Researcher: The target is the NADH-ubiquinone oxidoreductase 51kDa subunit iron-sulphur binding domain-containing protein from Thermoanaerobacteraceae.

Target sequence: MCSGGAIPRCIVDLTAYYLGLALQEKCGECSGCREALPRIYELLRQISRGEGEISLLDELSSLAKQVLAGEACPASRIGARMVQEALANYDEEFAAHLTERYCPAGVCDIRYVVEV

Starting minibinder: NPERKKLMRKKIINLAENLMNFLKEAVKSGELSSLAFGIKFGSKILSHIKAILKEASEDEKKEIKKIYDKRSKDLIEAIKIYKKIKAAQ

Here is the predicted structure of the unmutated complex.
């Protein structure tokens, strides 16, 4: 995640960073921001660490759909839409973290926090 | 590896640009809460694009700057609409 102020340089880490920003602006009332977004955030963090199985991507997609199907504040809607976009266009980045336990883009900064 | 860093910057910029599309949706909806959040979120996205632009190689800068300028206009438009709707309350 964005823990040192450095620019995220991995799609998974970037997605988690922006999801974290959405959580800061949640309304606190809808199920999206109270239940789904925190779970999505934890899943993104797990994936960024190479933790879990490929089925986490199905759970991620399902949670995003759930948010958008219900009543959702702007933060929840945008957070869920972001997850859908990232999975639709960059699923290979997410899958590689889970199946190969590496960032396949090869920027050597999957561990962005290494420099801190 | 400079080539891998360049590839990653391109992916990050593309994701960030796609995310900026929510501003057009917020403008279309006219909902103040969507606009308010979208402006704040979009401002952060643009600041990240600008930071990447500063770090990018010279052959990348033209394309990234084009994206930054385009999406800055989208943010400015969203701010104008937000202010217009708020003033009408």
């Amino acid at each position: 995640m964005c823990s040192g102020g450095a620019i995220p340089r991995c799609i998974v880490d970037l997605t988690a960073y922006y999801l974290g920003l959405a959580l800061q602006e949640k309304c606190g009332e809808c199920s999206g921001c109270r239940e789904a977004l925190p779970r999505i955030y934890e899943l993104l963090r797990q994936i960024s660490r190479g933790e879990g199985e490929i089925s986490l991507l199905d759970e991620l997609s399902s949670l995003a759909k759930q948010v958008l199907a219900g009543e959702a504040c702007p933060a929840s809607r945008i957070g869920a839409r972001m997850v859908q976009e990232a999975l639709a266009n960059y699923d290979e980045e997410f899958a590689a973290h889970l199946t190969e336990r590496y960032c396949p883009a090869g920027v050597c900064d999957i561990r962005y926090v290494v420099e801190v | 590896n400079p080539e891998r860093k360049k590839l990653m910057r391109k992916k990050i910029i593309n994701l960030a640009e796609n995310l900026m599309n929510f501003l057009k949706e917020a403008v279309k909806s006219g909902e103040l809460s969507s606009l308010a959040f979208g402006i704040k979120f979009g401002s952060k996205i643009l600041s990240h694009i600008k930071a990447i632009l500063k770090e990018a190689s010279e052959d990348e800068k033209k394309e990234i700057k084009k994206i930054y300028d385009k999406r800055s206009k989208d943010l400015i438009e969203a701010i104008k609409i937000y202010k217009k709707i708020k003033a009408a309350q």

Modeller: All the structures and binding effects discussed here are computed predictions, not laboratory measurements.

Researcher: What does Arg4Thr/His48Trp in the binder do to the strength of the complex?

Modeller: It greatly weakens the predicted complex. Binder Arg4 has no consistent contact, but His48 lies against target Tyr17 and Tyr18, hydrogen bonding to the latter. The mutant cannot be placed reliably. Tryptophan may be too bulky there, though neither mutation is isolated. The starting sequence remains the working design.

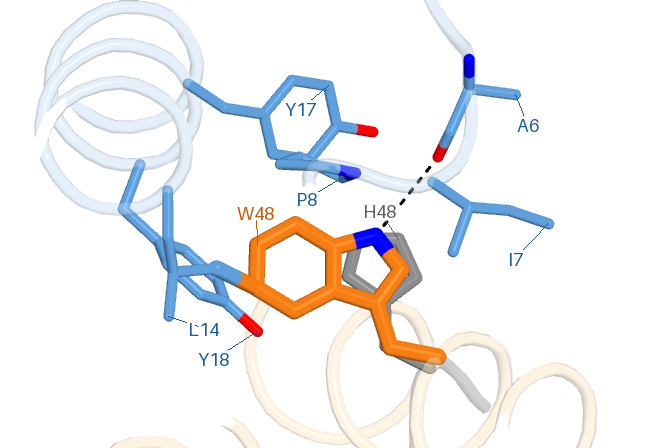
His48Trp near target Tyr17 and Tyr18, with the old side chain gray, the new one orange and target residues blue. Only one of the repeated predictions is pictured each time, with dashes for its possible hydrogen bonds; a bond that most other predictions lack is treated as absent in the text.

Researcher: Would ordering Phe41Met give me a better binder than I have now?

Modeller: No, an equivalent one is predicted, so it is not kept. In the binder's second helix, Phe41 meets target Tyr18, Leu21 and Ile78. Methionine trades Leu21 for Met82, while binder Phe37 picks up Leu21. This hydrophobic patch apparently does not require a ring at position 41.

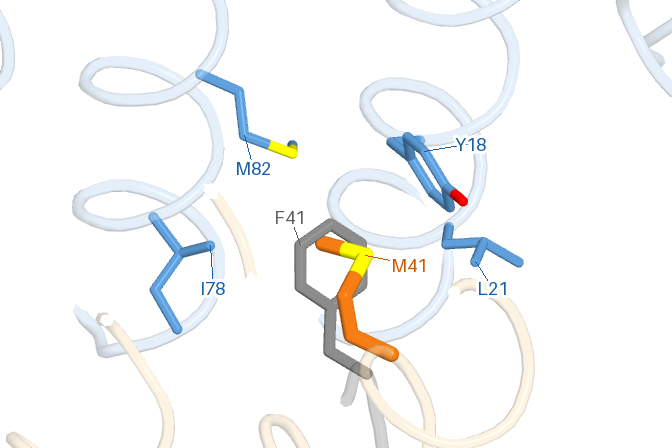
Phe41Met with target Tyr18, Leu21, Ile78 and Met82.

Researcher: Describe the predicted binding consequence of Ser34Trp.

Modeller: Decline. Ser34, in the binder's second helix, only grazes target Pro74, whereas tryptophan rests against Pro74 and Arg77. The added contact does not explain the loss, and serine stays.

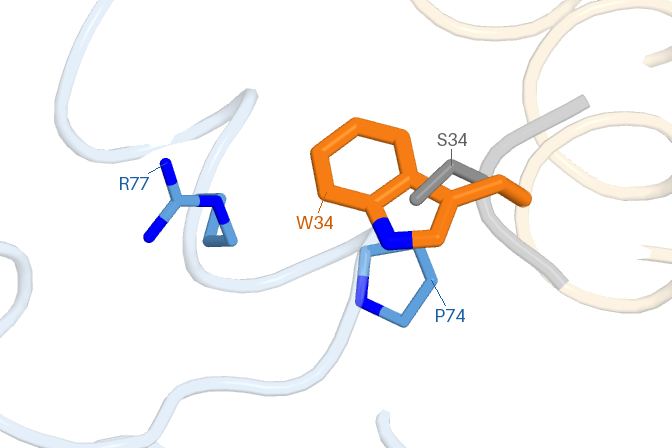
Ser34Trp beside target Pro74 and Arg77.

Researcher: Rank Ser33Tyr/Ser34Phe against the working design: which binds more strongly?

Modeller: Neither; they look equivalent in the predictions. Both binder serines skim target Pro74. The two rings settle against it, and the tyrosine hydrogen bonds to the backbone of target Glu25. Covering more of this area seems to earn little, so both serines remain.

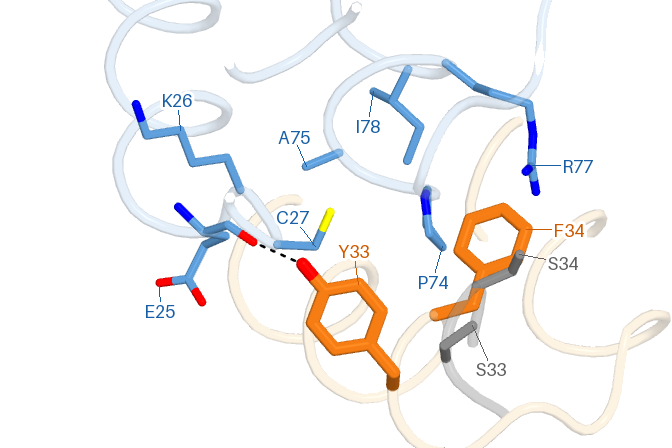
Ser33Tyr/Ser34Phe near target Glu25, Pro74 and Arg77.

Researcher: Could Phe41Leu boost affinity for the target?

Modeller: Yes, it is predicted to, and it joins the working design. Leucine keeps target Tyr18, gives up Leu21 and Ile78, and reaches Met82. Binder Phe22 and Phe37 gain target Met82 and Leu21, respectively. Since methionine makes no difference, leucine's compact, branched shape may be what helps the surrounding side chains fit.

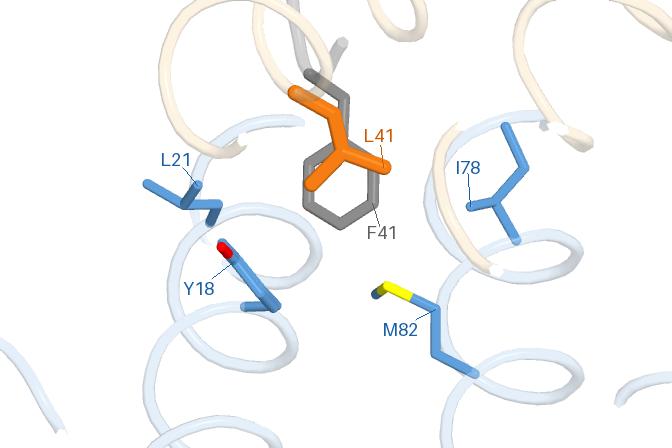
Phe41Leu among target Tyr18, Leu21, Ile78 and Met82.

Researcher: Would Ala16Leu bind better or worse than the working design?

Modeller: Better, by prediction, so it is carried forward too. Ala16, in the binder's first helix, makes no lasting contact. Leucine reaches target Leu14 and Tyr18, and binder Lys44 also gains contact with Tyr18, including a backbone hydrogen bond. The longer nonpolar side chain probably fills space that alanine leaves empty.

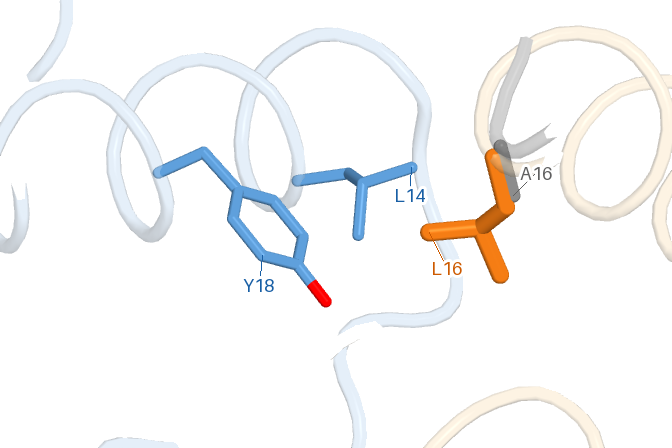
Ala16Leu with target Leu14 and Tyr18.

Researcher: What does Phe22Asp/Ala26Lys do to the strength of the complex?

Modeller: Nothing notable in the model, and the pair is dropped. In the first helix, binder Phe22 lies against target Ile78, Arg81 and Met82, while aspartate only brushes Ile78 and Arg81. Lysine reaches Ile78 from a previously unengaged position, and binder Leu15 trades target Leu14 for Met82 and Glu85. Gains and losses may cancel.

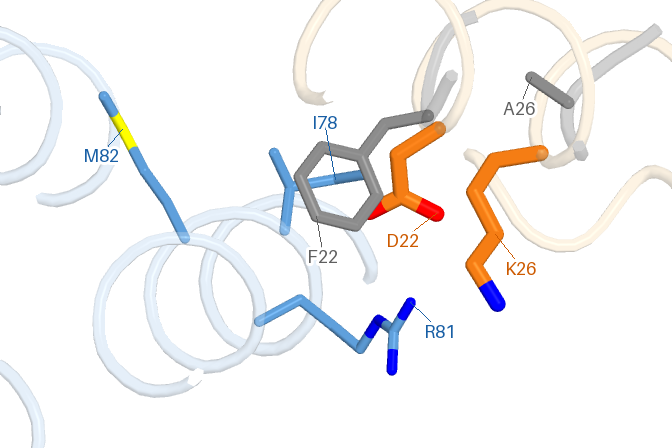
Phe22Asp/Ala26Lys near target Ile78, Arg81 and Met82.

Researcher: Would ordering Ala26Ile give me a better binder?

Modeller: No, expect an equivalent one; the working design is unchanged. Isoleucine adds nonpolar contact with target Pro74 and Ile78, but binder Phe22 loses target Ile78 and Met82. The two binder side chains, a helical turn apart, may compete for room.

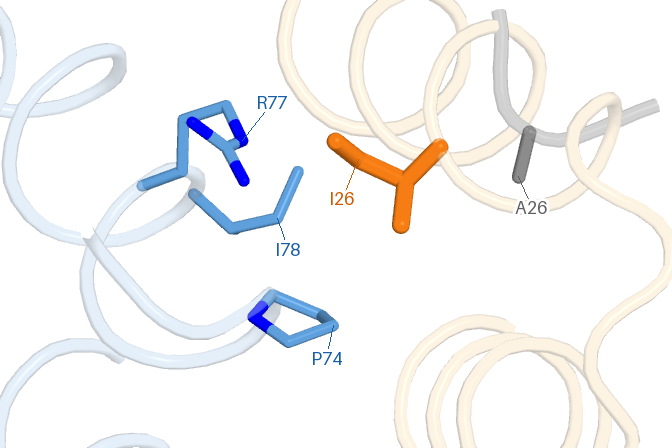
Ala26Ile beside target Pro74, Arg77 and Ile78.

Researcher: What is the predicted effect of Ile52Leu on binding?

Modeller: None. Binder Ile52, in the second helix, hardly reaches target Ile7, and leucine sits against it more fully. That closer contact with a target loop seems to matter little, so isoleucine stays.

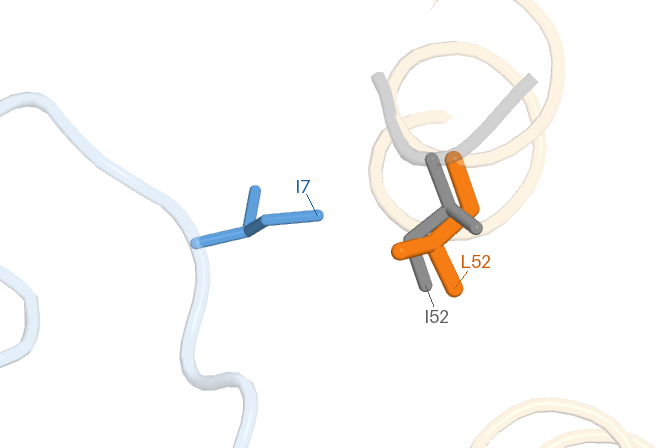
Ile52Leu next to target Ile7.

Researcher: Which binds more strongly, Lys44Phe or the working design?

Modeller: The working design, by a wide predicted margin, so lysine stays. From the second helix, binder Lys44 lies along target Tyr17, Tyr18 and Leu21, with a backbone hydrogen bond to Tyr18. The mutant has no trustworthy bound arrangement. Perhaps a rigid ring cannot follow this surface as a flexible lysine can.

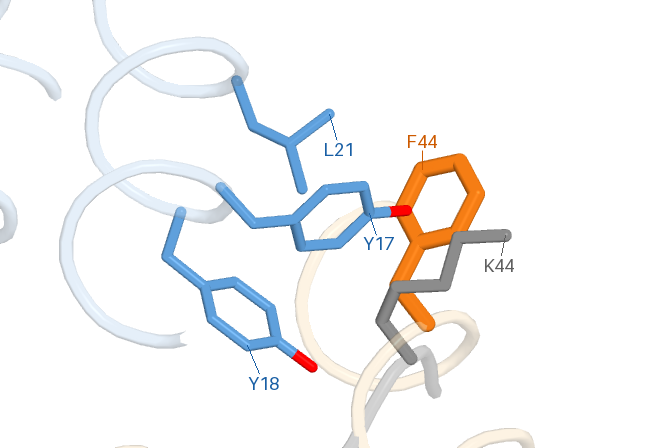
Lys44Phe with target Tyr17, Tyr18 and Leu21.

Researcher: Could Ser33Asn boost affinity?

Modeller: No, predicted binding stays level, and it is not adopted. Asparagine, like serine, is polar and only grazes target Pro74. Elsewhere, binder Met8 loses target Glu93 without evident cost.

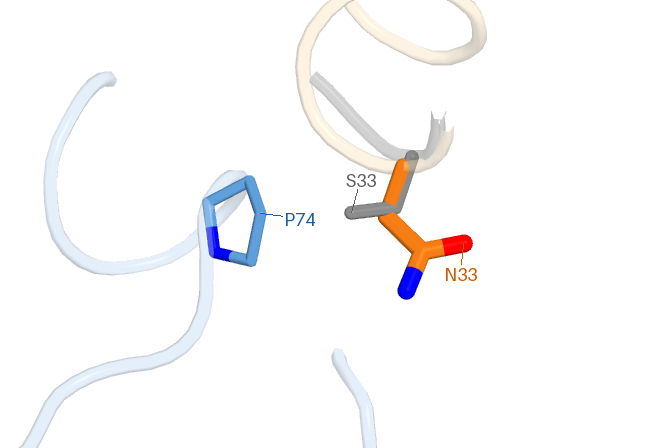
Ser33Asn beside target Pro74.

Researcher: Would Ile12Met bind better or worse than the working design?

Modeller: Neither; it is modelled as about the same, so isoleucine remains. Binder Ile12, in the first helix, contacts target Arg9 and Leu14. Methionine keeps both and adds Cys10, although binder Glu55 loses its salt bridge to Arg9. Another nonpolar chain seems acceptable here.

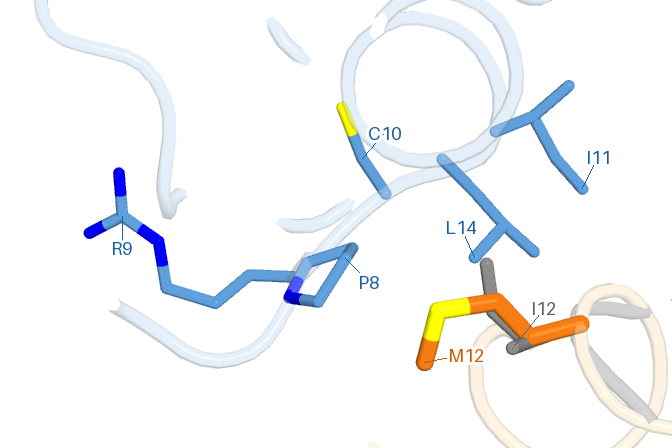
Ile12Met near target Arg9, Cys10 and Leu14.

Researcher: What does Phe22Ile do to the strength of the complex?

Modeller: Nothing notable is predicted, and it is set aside. Isoleucine retains target Arg81 and Met82 and exchanges Ile78 for Glu85, while binder Leu23 takes up Ile78. The ring appears dispensable, perhaps because a neighbour can cover for it.

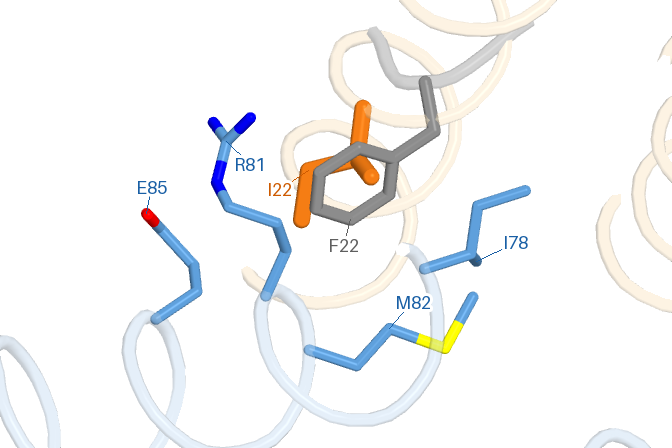
Phe22Ile with target Ile78, Arg81, Met82 and Glu85.

Researcher: Would I get a better binder by ordering Phe37Met?

Modeller: No, a worse one is predicted, so phenylalanine stays. In the second helix, binder Phe37 spans target Leu21, Ala22, Glu25, Ala75 and Ile78. Methionine gains Pro74 but loses Leu21 and Ala22, and binder Leu41 loses target Tyr18. The broad ring probably bridges these two helical stretches better than a slender chain.

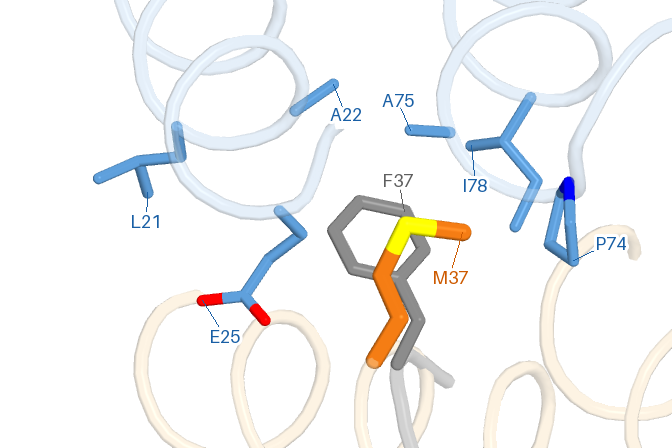
Phe37Met among target Leu21, Ala22, Glu25, Pro74, Ala75 and Ile78.

Researcher: Briefly, what is the binding consequence of Ile12His?

Modeller: A steep predicted decline, so it is discarded. Histidine keeps target Arg9 and Leu14, adds Pro8, Cys10 and Ile11, and hydrogen bonds to the Arg9 backbone. Binder His48 and Ala51 lose target Pro8 and Ile7, respectively. Binder Glu55 loses its salt bridge too, but that is tolerated with Ile12Met. More likely, a polar ring is costly to bury or disturbs the fit along this loop.

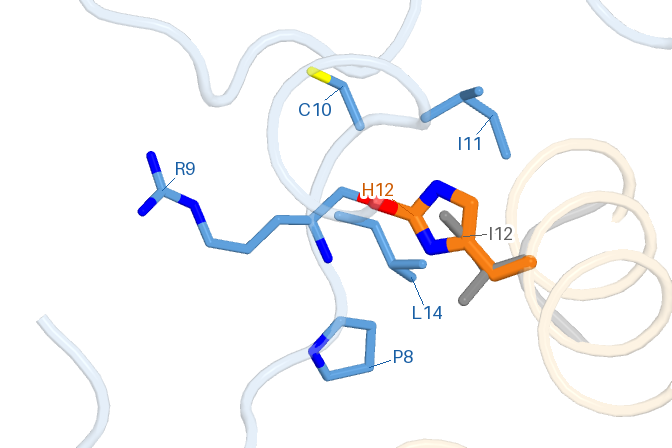
Ile12His with target Pro8, Arg9, Cys10, Ile11 and Leu14.

Researcher: How does Arg4Val rank against the working design?

Modeller: Their computed binding looks equivalent, and arginine stays. In the current working design, Arg4, early in the first helix, hydrogen bonds to target Tyr102. Valine gives that up and merely brushes target Pro104, suggesting the bond contributes little.

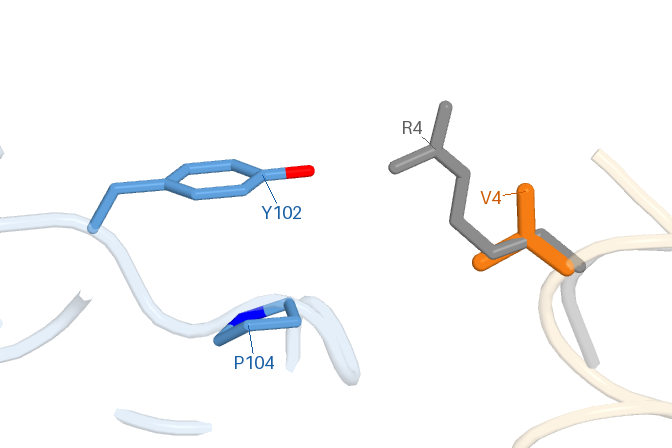
Arg4Val near target Tyr102 and Pro104.

Researcher: Could Asn14Val/Ile45Tyr boost affinity?

Modeller: No, it is expected to reduce binding and is not kept. Binder position 14, in the first helix, scarcely meets target Tyr90 with either residue. Binder Ile45, in the second, rests on target Tyr18 with a backbone hydrogen bond, whereas tyrosine makes only glancing contact. Binder Lys11 also loses its salt bridge to target Glu93. A poorly fitting tyrosine is plausible, but the mutations are not separated.

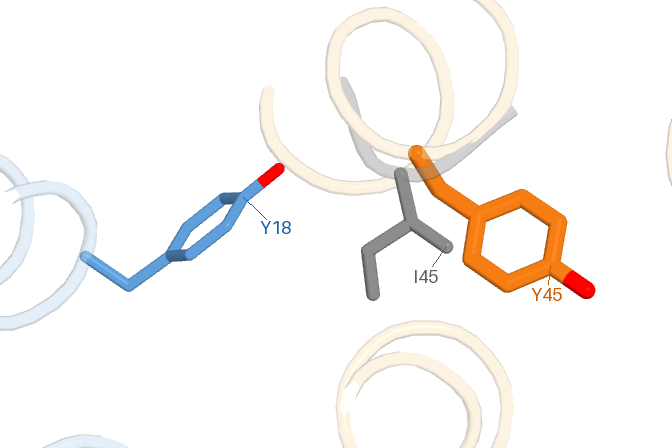
Ile45Tyr beside target Tyr18.

Researcher: Would Phe22Asn/Ala26Ile bind better or worse than the working design?

Modeller: Better in the predictions, and both mutations are kept. Asparagine replaces the ring's contacts at target Ile78, Arg81 and Met82 with a hydrogen bond to Glu85, while isoleucine covers Pro74 and Ile78. Binder Leu15 trades target Tyr90 for Met82, Glu85 and Ala86. Binder Asn18 loses its hydrogen bond to target Glu85, and binder Glu25 its salt bridge to target Arg81. Since Ala26Ile alone is neutral, asparagine seems to matter, though whether it needs the isoleucine is unknown.

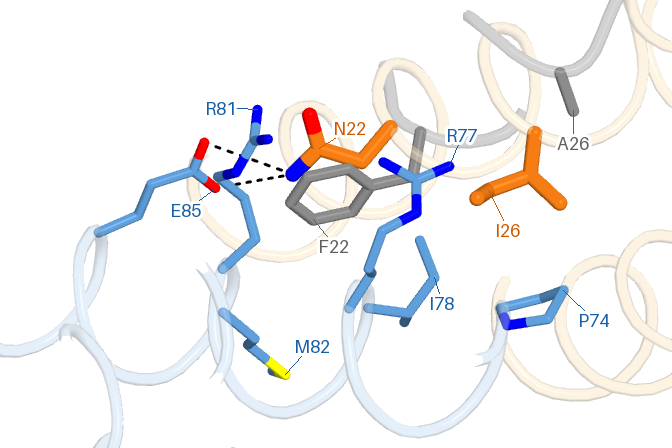
Phe22Asn/Ala26Ile with target Pro74, Ile78, Arg81, Met82 and Glu85.

Researcher: Which design is best overall?

Modeller: The one carrying Ala16Leu/Phe22Asn/Ala26Ile/Phe41Leu. It is predicted to bind far better than the start, with a confidently modelled interface.

Final sequence: NPERKKLMRKKIINLLENLMNNLKEIVKSGELSSLAFGIKLGSKILSHIKAILKEASEDEKKEIKKIYDKRSKDLIEAIKIYKKIKAAQ

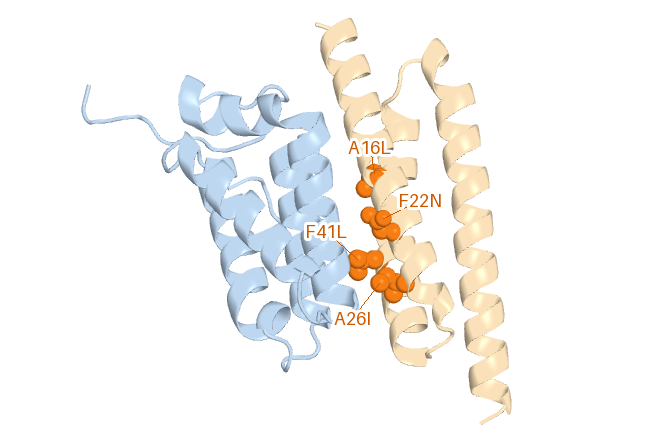
The whole final complex, with the target pale blue, the binder pale orange and side chains that differ from the start as orange spheres.

Researcher: What does this target want from a binder?

Modeller: The predictions favor aliphatic side chains over the hydrophobic surface around target Leu14, Tyr18, Leu21, Ile78 and Met82. Leucines at binder positions 16 and 41 each help, alongside those already at 15, 19 and 23. They also favor phenylalanine at 37, lysine at 44, isoleucine or methionine at 12, and asparagine at 22 paired with isoleucine at 26. Around this core, binder Lys11 forms salt bridges with target Glu92 and Glu93, and binder Lys40 with target Glu25, though neither lysine is varied.

They argue against histidine at binder position 12, tryptophan at 34, methionine at 37 and phenylalanine at 44. Keeping binder Ile45 and His48 looks prudent, although that evidence comes from double mutants. Extra contact at 33, 34 or 52 brings no predicted gain, so a good fit on the central hydrophobic surface appears to matter more than added bulk around it.